# Mutating an antibody Fv against a Colwelliaceae DUF2019 protein

Target, a DUF2019 domain-containing protein from Colwelliaceae (possibly a single domain of it): MDDFIELADLHTATDYADKNSVKNANVVADKMSEIVNSLNSSTEVEKYLSLLTHPNAGSWVAFLLADLSTISKKQKDLCIKKVKSIADGDDVNSFGAQMWLSERGF

Starting Fv: VH: EVQLVESGGGLVQPGGSLRLSCAASGFTLSKQLIHWVRQAPGKGLEWVAEFLSNLGRIYYADSVKGRFTISADTSKNTAYLQMNSLRAEDTAVYYCAREKKSYYYFVYEHIFEYWGQGTLVTVSS VL: DIQMTQSPSSLSASVGDRVTITCRASQSINYYVAWYQQKPGKAPKLLIYSNFNLQSGVPSRFSGSRSGTDFTLTISSLQPEDFATYYCQQASRRPATFGQGTKVEIK

Modelled complex:
Amino acid sequence: MDDFIELADLHTATDYADKNSVKNANVVADKMSEIVNSLNSSTEVEKYLSLLTHPNAGSWVAFLLADLSTISKKQKDLCIKKVKSIADGDDVNSFGAQMWLSERGF
Amino acid sequence: EVQLVESGGGLVQPGGSLRLSCAASGFTLSKQLIHWVRQAPGKGLEWVAEFLSNLGRIYYADSVKGRFTISADTSKNTAYLQMNSLRAEDTAVYYCAREKKSYYYFVYEHIFEYWGQGTLVTVSS
Amino acid sequence: DIQMTQSPSSLSASVGDRVTITCRASQSINYYVAWYQQKPGKAPKLLIYSNFNLQSGVPSRFSGSRSGTDFTLTISSLQPEDFATYYCQQASRRPATFGQGTKVEIK
Repeated sequence: MDDFIELADLHTATDYADKNSVKNANVVADKMSEIVNSLNSSTEVEKYLSLLTHPNAGSWVAFLLADLSTISKKQKDLCIKKVKSIADGDDVNSFGAQMWLSERGF
Repeated sequence: EVQLVESGGGLVQPGGSLRLSCAASGFTLSKQLIHWVRQAPGKGLEWVAEFLSNLGRIYYADSVKGRFTISADTSKNTAYLQMNSLRAEDTAVYYCAREKKSYYYFVYEHIFEYWGQGTLVTVSS
Repeated sequence: DIQMTQSPSSLSASVGDRVTITCRASQSINYYVAWYQQKPGKAPKLLIYSNFNLQSGVPSRFSGSRSGTDFTLTISSLQPEDFATYYCQQASRRPATFGQGTKVEIK
């Protein structure tokens, strides 16, 4: 779980003027996805849901956990609520959240 | 193949109304962010409006707010731009455009990957 | 709104020349800029996105770069088919805003 937070912090530190930094941001995003896709129990998923309020990791947790085939309806609803909150704001991620919801019919 | 086809342009007097259509093929319009972008003769590009049908989210440029209305008919896979109270400064080629898909997860850009051919609106006495 | 100030407004160059077009954002917070090519009577065509990524089918002589709030489109060896007007566009904030355009004429 500390590895996930470190990856989210690294992604936040992307230098968009540096081509290699942007490439590394994509690698970091894929690593976060791999960690979430390795979760195989409701207990592990619940542990990661505690990060929904984390400043850098919260959006990643919401987007990635919501797509897990093993997530419960109640857990998924928490993730979708977070994504809707991001979509309604003026965050740098608000447009991506809007598109993510549209693609999934929310 | 993704295509966008605009229609409904023409000559109209100031204060008049006109409705533009954007017929989409090769994708489901209601799941994509659709834009209208205009270009006055000999001038640059100006964003006009966007519509995300599934969320009912609509945004207008200040220059057209209150006069233009964007909508869609999902059964026809078509977006519309209703233009009312037209002014001479609304004279332009009007393009509809679809955004490029998100690059990685929720990291997204406002990028116009697909454009129609445009339809000319002339507002003149 | 983020203003995009593009320079030069026009230029003339010979086939084979290196051409540089600059776009400056009014605020330092833009993540991404896109570049479009537009030929007379045609819709704009996306060339570059995410500051430096080539759109599919765009020749490798086109490149994009960024330094702070200054964004640059470079054509390394100008070809006759590159006669067009070029627009930058900030891609990170609503509303989308475009530079005024740069007309490139081939001599």

The site was mostly helical. The heavy chain covered the stretch around Phe95, Gln98 and Ser102 and reached Trp60 and Phe63, while the light chain met the loop around Tyr16. H: and L: mark heavy- and light-chain residues, numbered sequentially along each chain, and unprefixed residues belong to the target.

All structures and binding effects came from computer modelling, not measurement. Each round was compared with the parent sequence, the best design up to then.

## Round 1: tyrosine in place of H:Leu33, aspartate in place of H:Val107

H:Leu33 in CDR-H1 packed against Phe95, and H:Val107 in CDR-H3 grazed His11. The pair was predicted to improve binding and was carried forward. H:Tyr33 hydrogen-bonded to Gln98 and touched Met99, while H:Asp107 found no lasting partner. Tyrosine's reach may have helped, but neither mutation was tested alone.

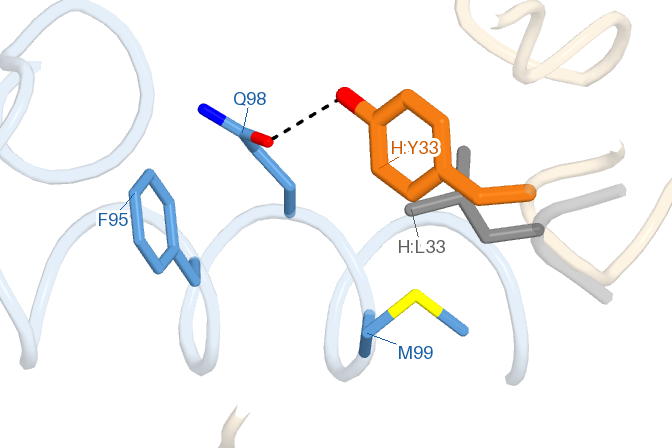
Tyrosine in place of H:Leu33 near Phe95, Gln98 and Met99, with the old side chain gray, the new orange and the target blue. In every panel, a dashed line is a polar contact in that particular model; a bond that most other predictions lack is treated as absent in the text.

## Round 2: histidine in place of L:Phe52

This CDR-L2 phenylalanine rested against Lys19. Predicted binding was essentially unchanged, so the parent sequence stayed. Histidine made no persistent contact, and gains elsewhere near Val92 may have offset that and some lost CDR-H3 packing.

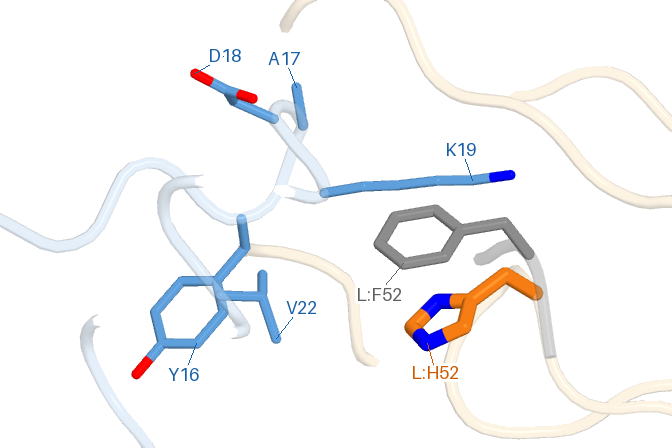
Histidine in place of L:Phe52, near Lys19 and Val22.

## Round 3: leucine in place of L:Arg94

The CDR-L3 arginine lay against Phe95 and hydrogen-bonded to Gln98. Leucine was predicted to impair binding severely. No reliable complex emerged to inspect, though leucine's shorter, nonpolar side chain could not have supplied that bond.

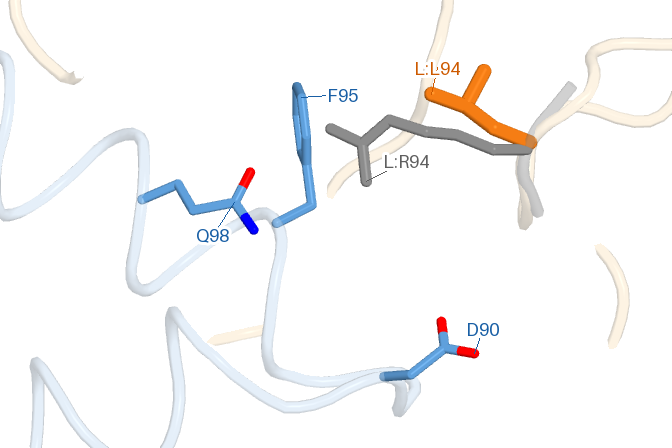
Leucine in place of L:Arg94, near Asp90, Phe95 and Gln98.

## Round 4: histidine in place of H:Arg57

From CDR-H2, this arginine formed a salt bridge with Asp88, hydrogen-bonded to the Ala87 backbone and packed against Ala87 and Gln98. The model predicted impaired binding. Histidine kept only the Gln98 contact, probably being too short and too weakly charged for the rest.

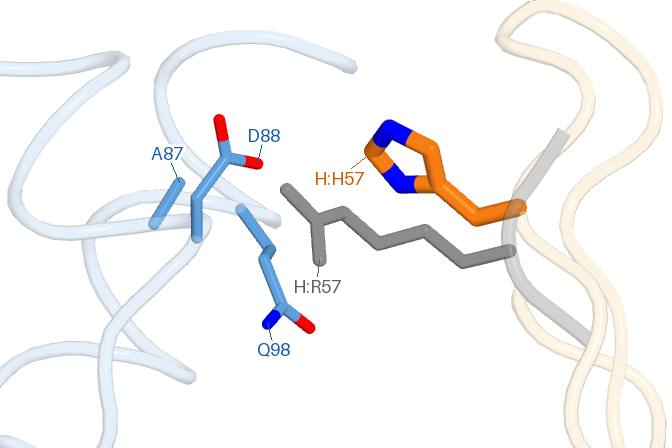
Histidine in place of H:Arg57, near Ala87, Asp88 and Gln98.

## Round 5: proline in place of H:Leu52, tyrosine in place of L:Arg94

H:Leu52 in CDR-H2 touched Gln98 and Ser102, and L:Arg94 held Phe95 and Gln98. Together, the mutations were predicted to impair binding. The Fv shifted, proline only brushed Ser102, and tyrosine kept just Phe95. Neighboring hydrogen bonds to Gln98 and Ser102 also vanished, a plausible cost that could not be assigned to either mutation.

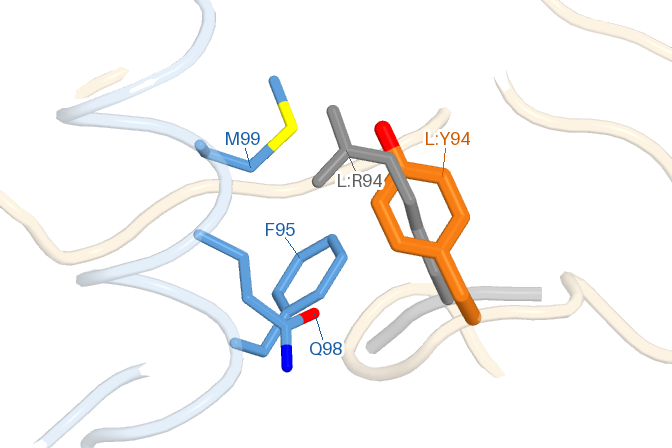
Tyrosine in place of L:Arg94 near Phe95 and Gln98, with the old binder laid onto the new pose.

## Round 6: phenylalanine in place of H:Leu55

This CDR-H2 leucine sat against Gln98, Leu101 and Ser102. Impaired binding was the prediction. The ring traded Ser102 for Ala87, while H:Asn54 and H:Arg57 lost their hydrogen bonds to the target backbone, suggesting that the extra bulk displaced them.

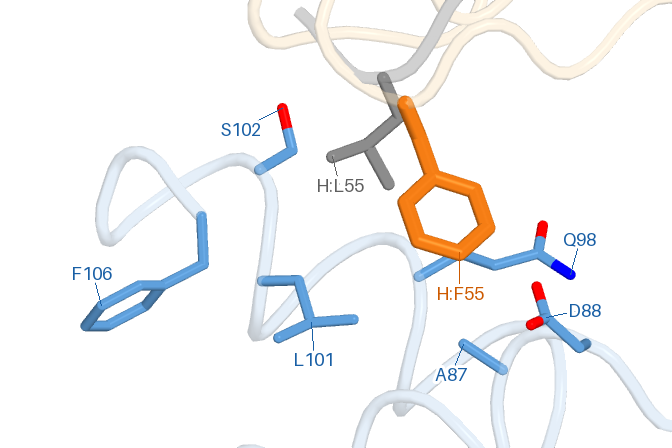
Phenylalanine in place of H:Leu55, near Ala87, Gln98, Leu101 and Ser102.

## Round 7: aspartate in place of L:Phe52

The phenylalanine's partner was still Lys19. Aspartate was predicted to impair binding. It touched the lysine without forming a salt bridge, so it may have buried a charge for little return, a cost that mostly neutral histidine would have avoided.

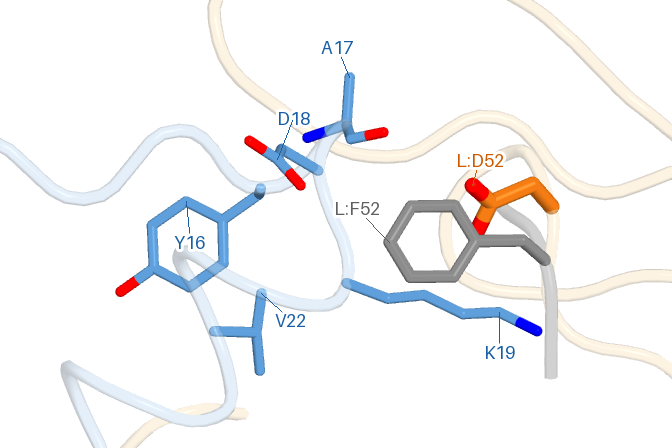
Aspartate in place of L:Phe52, near Asp18 and Lys19.

## Round 8: tyrosine in place of H:Asn54, tryptophan in place of L:Arg94

H:Asn54 in CDR-H2 hydrogen-bonded to both the backbone and side chain of Ser102, while L:Arg94 engaged Phe95 and Gln98. The combination was predicted to impair binding greatly. The model could not place the Fv with confidence, and either bulky ring might have disrupted a polar contact.

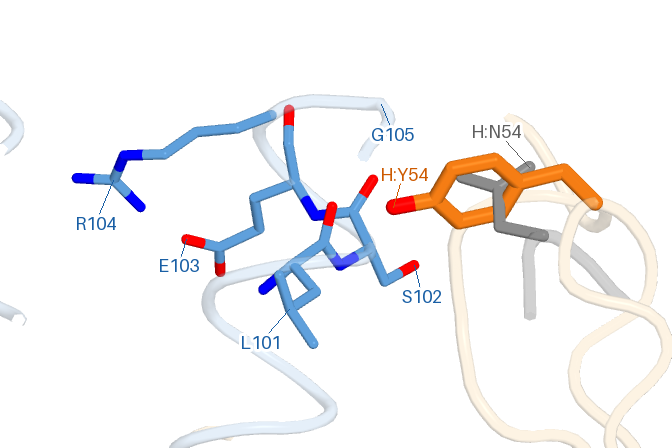
Tyrosine in place of H:Asn54 near Leu101, Ser102 and Glu103, with the variant laid onto the earlier design's pose.

## Round 9: aspartate in place of H:Asn54, proline in place of L:Asn53

H:Asn54 held Ser102, whereas L:Asn53 in CDR-L2 had no regular target contact. The prediction was for severely impaired binding. No dependable pose was found. Aspartate lacks asparagine's hydrogen-bond donor and proline restricts the backbone, so either could have been responsible.

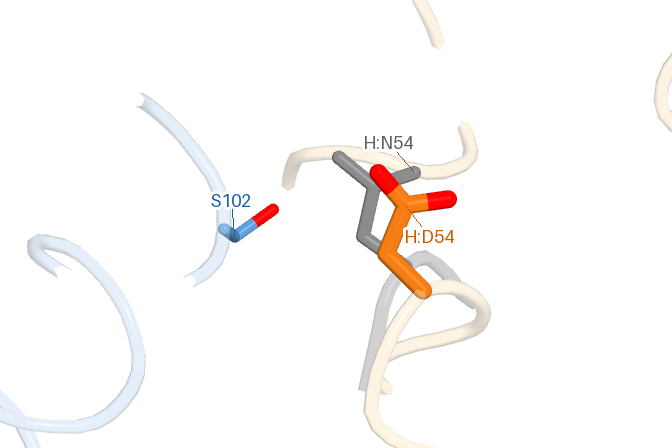
Aspartate in place of H:Asn54, near Ser102.

## Round 10: tryptophan in place of H:Phe106

This CDR-H3 ring packed against Trp60, Phe63, Asn93 and Gly96. Tryptophan was predicted to improve binding and joined the parent sequence. It contacted Ala29 and Trp60, while H:Tyr105 left Ala29, Asp30 and Ser33 for Phe63, Gly96 and Trp100. The benefit may have come from that rearrangement rather than from size itself.

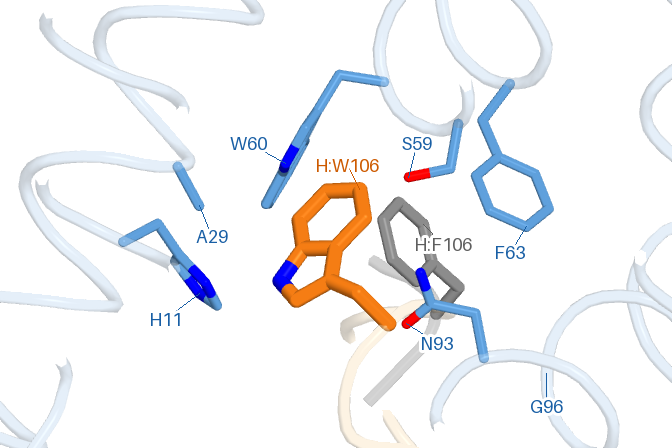
Tryptophan in place of H:Phe106, near Ala29, Trp60 and Phe63.

## Round 11: leucine in place of L:Tyr31

The CDR-L1 tyrosine spanned Tyr16 and Val92. With leucine, the model expected binding to be heavily impaired. Only the Tyr16 contact survived, suggesting that the ring's reach was needed to bridge the two target loops.

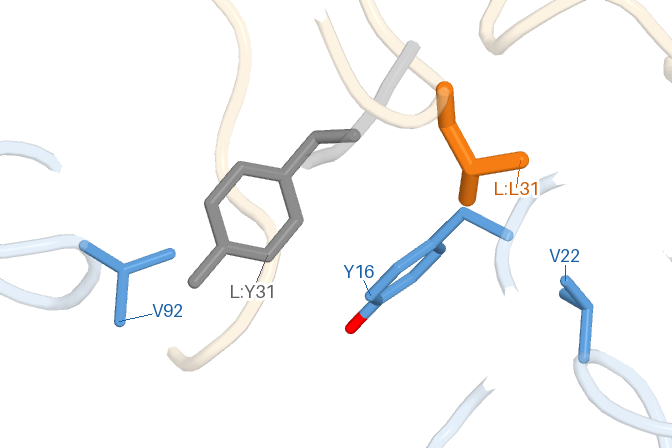
Leucine in place of L:Tyr31, near Tyr16 and Val92.

## Round 12: aspartate in place of H:Arg57, tyrosine in place of L:Phe52

H:Arg57 engaged Ala87, Asp88 and Gln98, and L:Phe52 now covered Ala17, Asp18 and Lys19. These mutations were predicted to impair binding sharply. Aspartate scarcely reached Gln98, and tyrosine retained only Lys19. Reversing the charge beside Asp88 was a likely contributor, although it was not isolated.

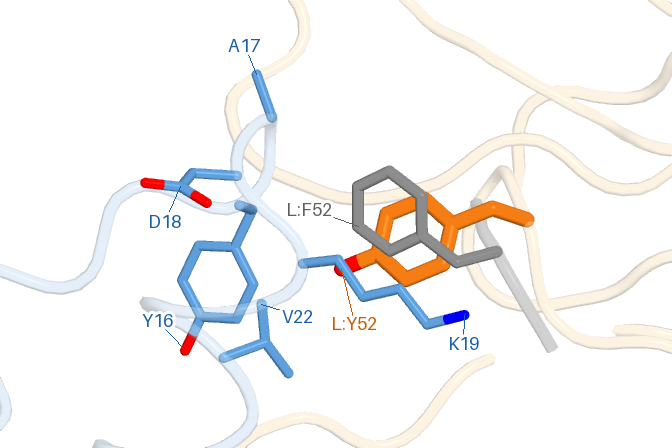
Tyrosine in place of L:Phe52, near Ala17, Asp18 and Lys19.

## Round 13: isoleucine in place of L:Tyr31

The tyrosine still linked Tyr16 with Val92. Isoleucine was predicted to impair binding, though less than leucine. It too missed Val92, and neighboring residues let go of Tyr16. New light-chain contacts with Val92 and Asp90 perhaps softened the loss.

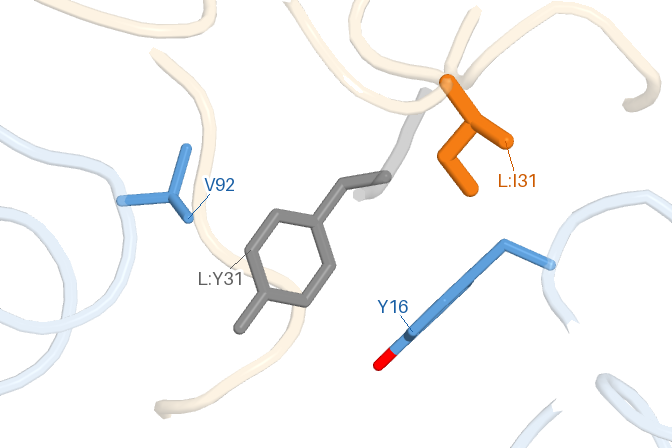
Isoleucine in place of L:Tyr31, near Tyr16 and Val92.

## Round 14: tryptophan in place of H:Tyr33

H:Tyr33 hydrogen-bonded to Gln98 and leaned on Met99. Predicted binding held about level, and tyrosine was retained. Tryptophan kept Met99 without the hydrogen bond, so aromatic packing may have mattered more here than the hydroxyl.

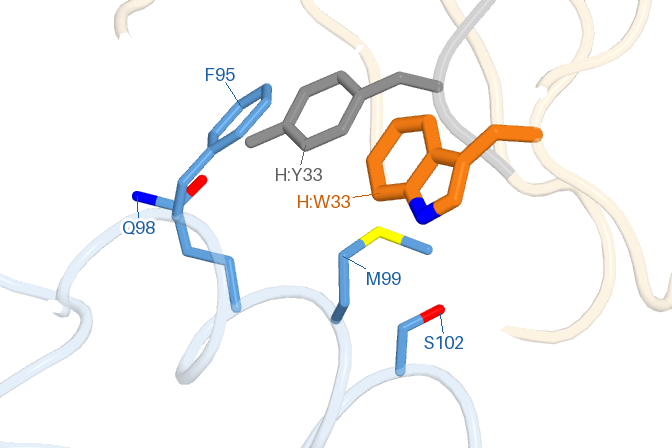
Tryptophan in place of H:Tyr33, near Gln98 and Met99.

## Round 15: tyrosine in place of H:Glu99

This CDR-H3 glutamate had no consistent target contact in the parent sequence. The mutation was predicted to impair binding. Tyrosine reached Phe95 and Met99, but H:Tyr105 lost hydrogen bonds to Glu103 and Arg104, which probably outweighed the added packing.

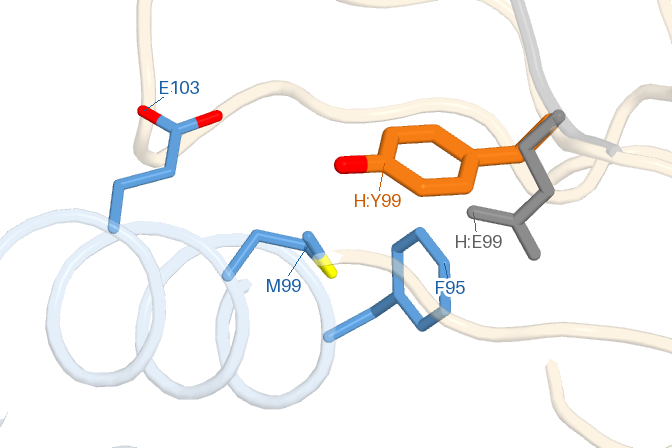
Tyrosine in place of H:Glu99, near Phe95, Met99 and Glu103.

## Round 16: histidine in place of H:Trp106

The tryptophan lay against Ala29 and Trp60. The model predicted improved binding, and histidine was carried forward. It packed against Ser59, Trp60, Phe63 and Asn93 and hydrogen-bonded to the first two. A compact polar ring apparently satisfied groups that neither phenylalanine nor tryptophan had.

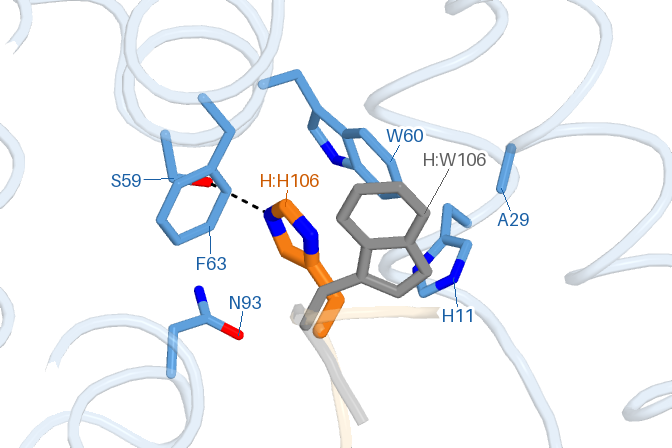
Histidine in place of H:Trp106, near Ser59, Trp60, Phe63 and Asn93.

## Round 17: lysine in place of H:Arg57, tryptophan in place of H:His106

H:Arg57 held Ala87, Asp88 and Gln98, while H:His106 bonded to Ser59 and Trp60. The pair was predicted to impair binding. Lysine kept only Gln98 despite its charge, and tryptophan touched Ala29, Trp60 and Phe63 without hydrogen bonds. Undoing round 16 could explain the decline, leaving lysine's share uncertain.

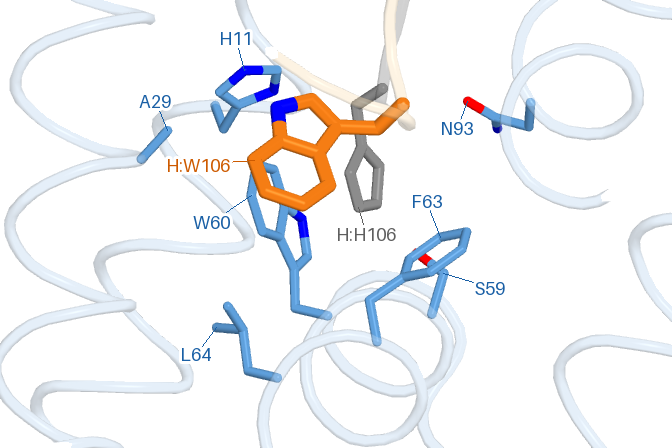
Tryptophan in place of H:His106, near Ala29, Ser59, Trp60 and Phe63.

## The final design

The best design came from round 16: VH: EVQLVESGGGLVQPGGSLRLSCAASGFTLSKQYIHWVRQAPGKGLEWVAEFLSNLGRIYYADSVKGRFTISADTSKNTAYLQMNSLRAEDTAVYYCAREKKSYYYHDYEHIFEYWGQGTLVTVSS VL: DIQMTQSPSSLSASVGDRVTITCRASQSINYYVAWYQQKPGKAPKLLIYSNFNLQSGVPSRFSGSRSGTDFTLTISSLQPEDFATYYCQQASRRPATFGQGTKVEIK

It carried H:Tyr33, H:His106 and H:Asp107, which together were predicted to improve binding greatly over the start. In its confidently modelled interface, H:Asp107 hydrogen-bonded to Tyr16.

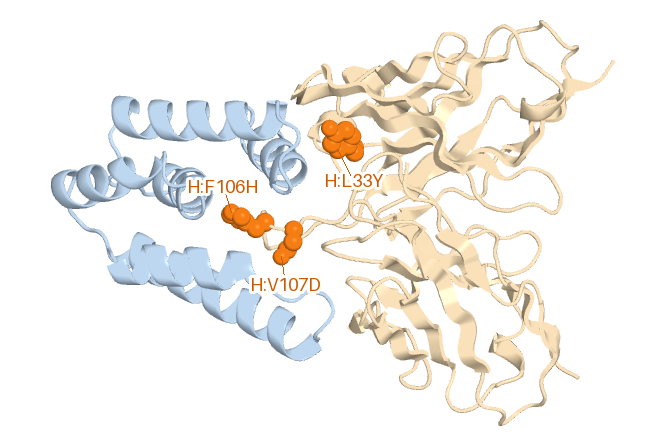
The final complex, with the target pale blue, the binder pale orange and side chains that differ from the start as orange spheres.

## What this target wants from a binder

The predictions favored a small, hydrogen-bonding ring at H:106 for Ser59 and Trp60, and tyrosine at L:31 to span Tyr16 and Val92. Around Gln98, they favored arginine at H:57 to reach Asp88, arginine at L:94, and leucine rather than phenylalanine at H:55. Tyrosine or tryptophan suited H:33 beside Met99, and phenylalanine or histidine suited L:52. Asparagine at H:54, bonded to Ser102, looked worth keeping, although it was only mutated alongside other positions.

The predictions argued against aliphatic replacements for L:Tyr31, aspartate at L:52, giving up either arginine, and added bulk at H:55 or H:99, where new packing came at the cost of neighboring hydrogen bonds.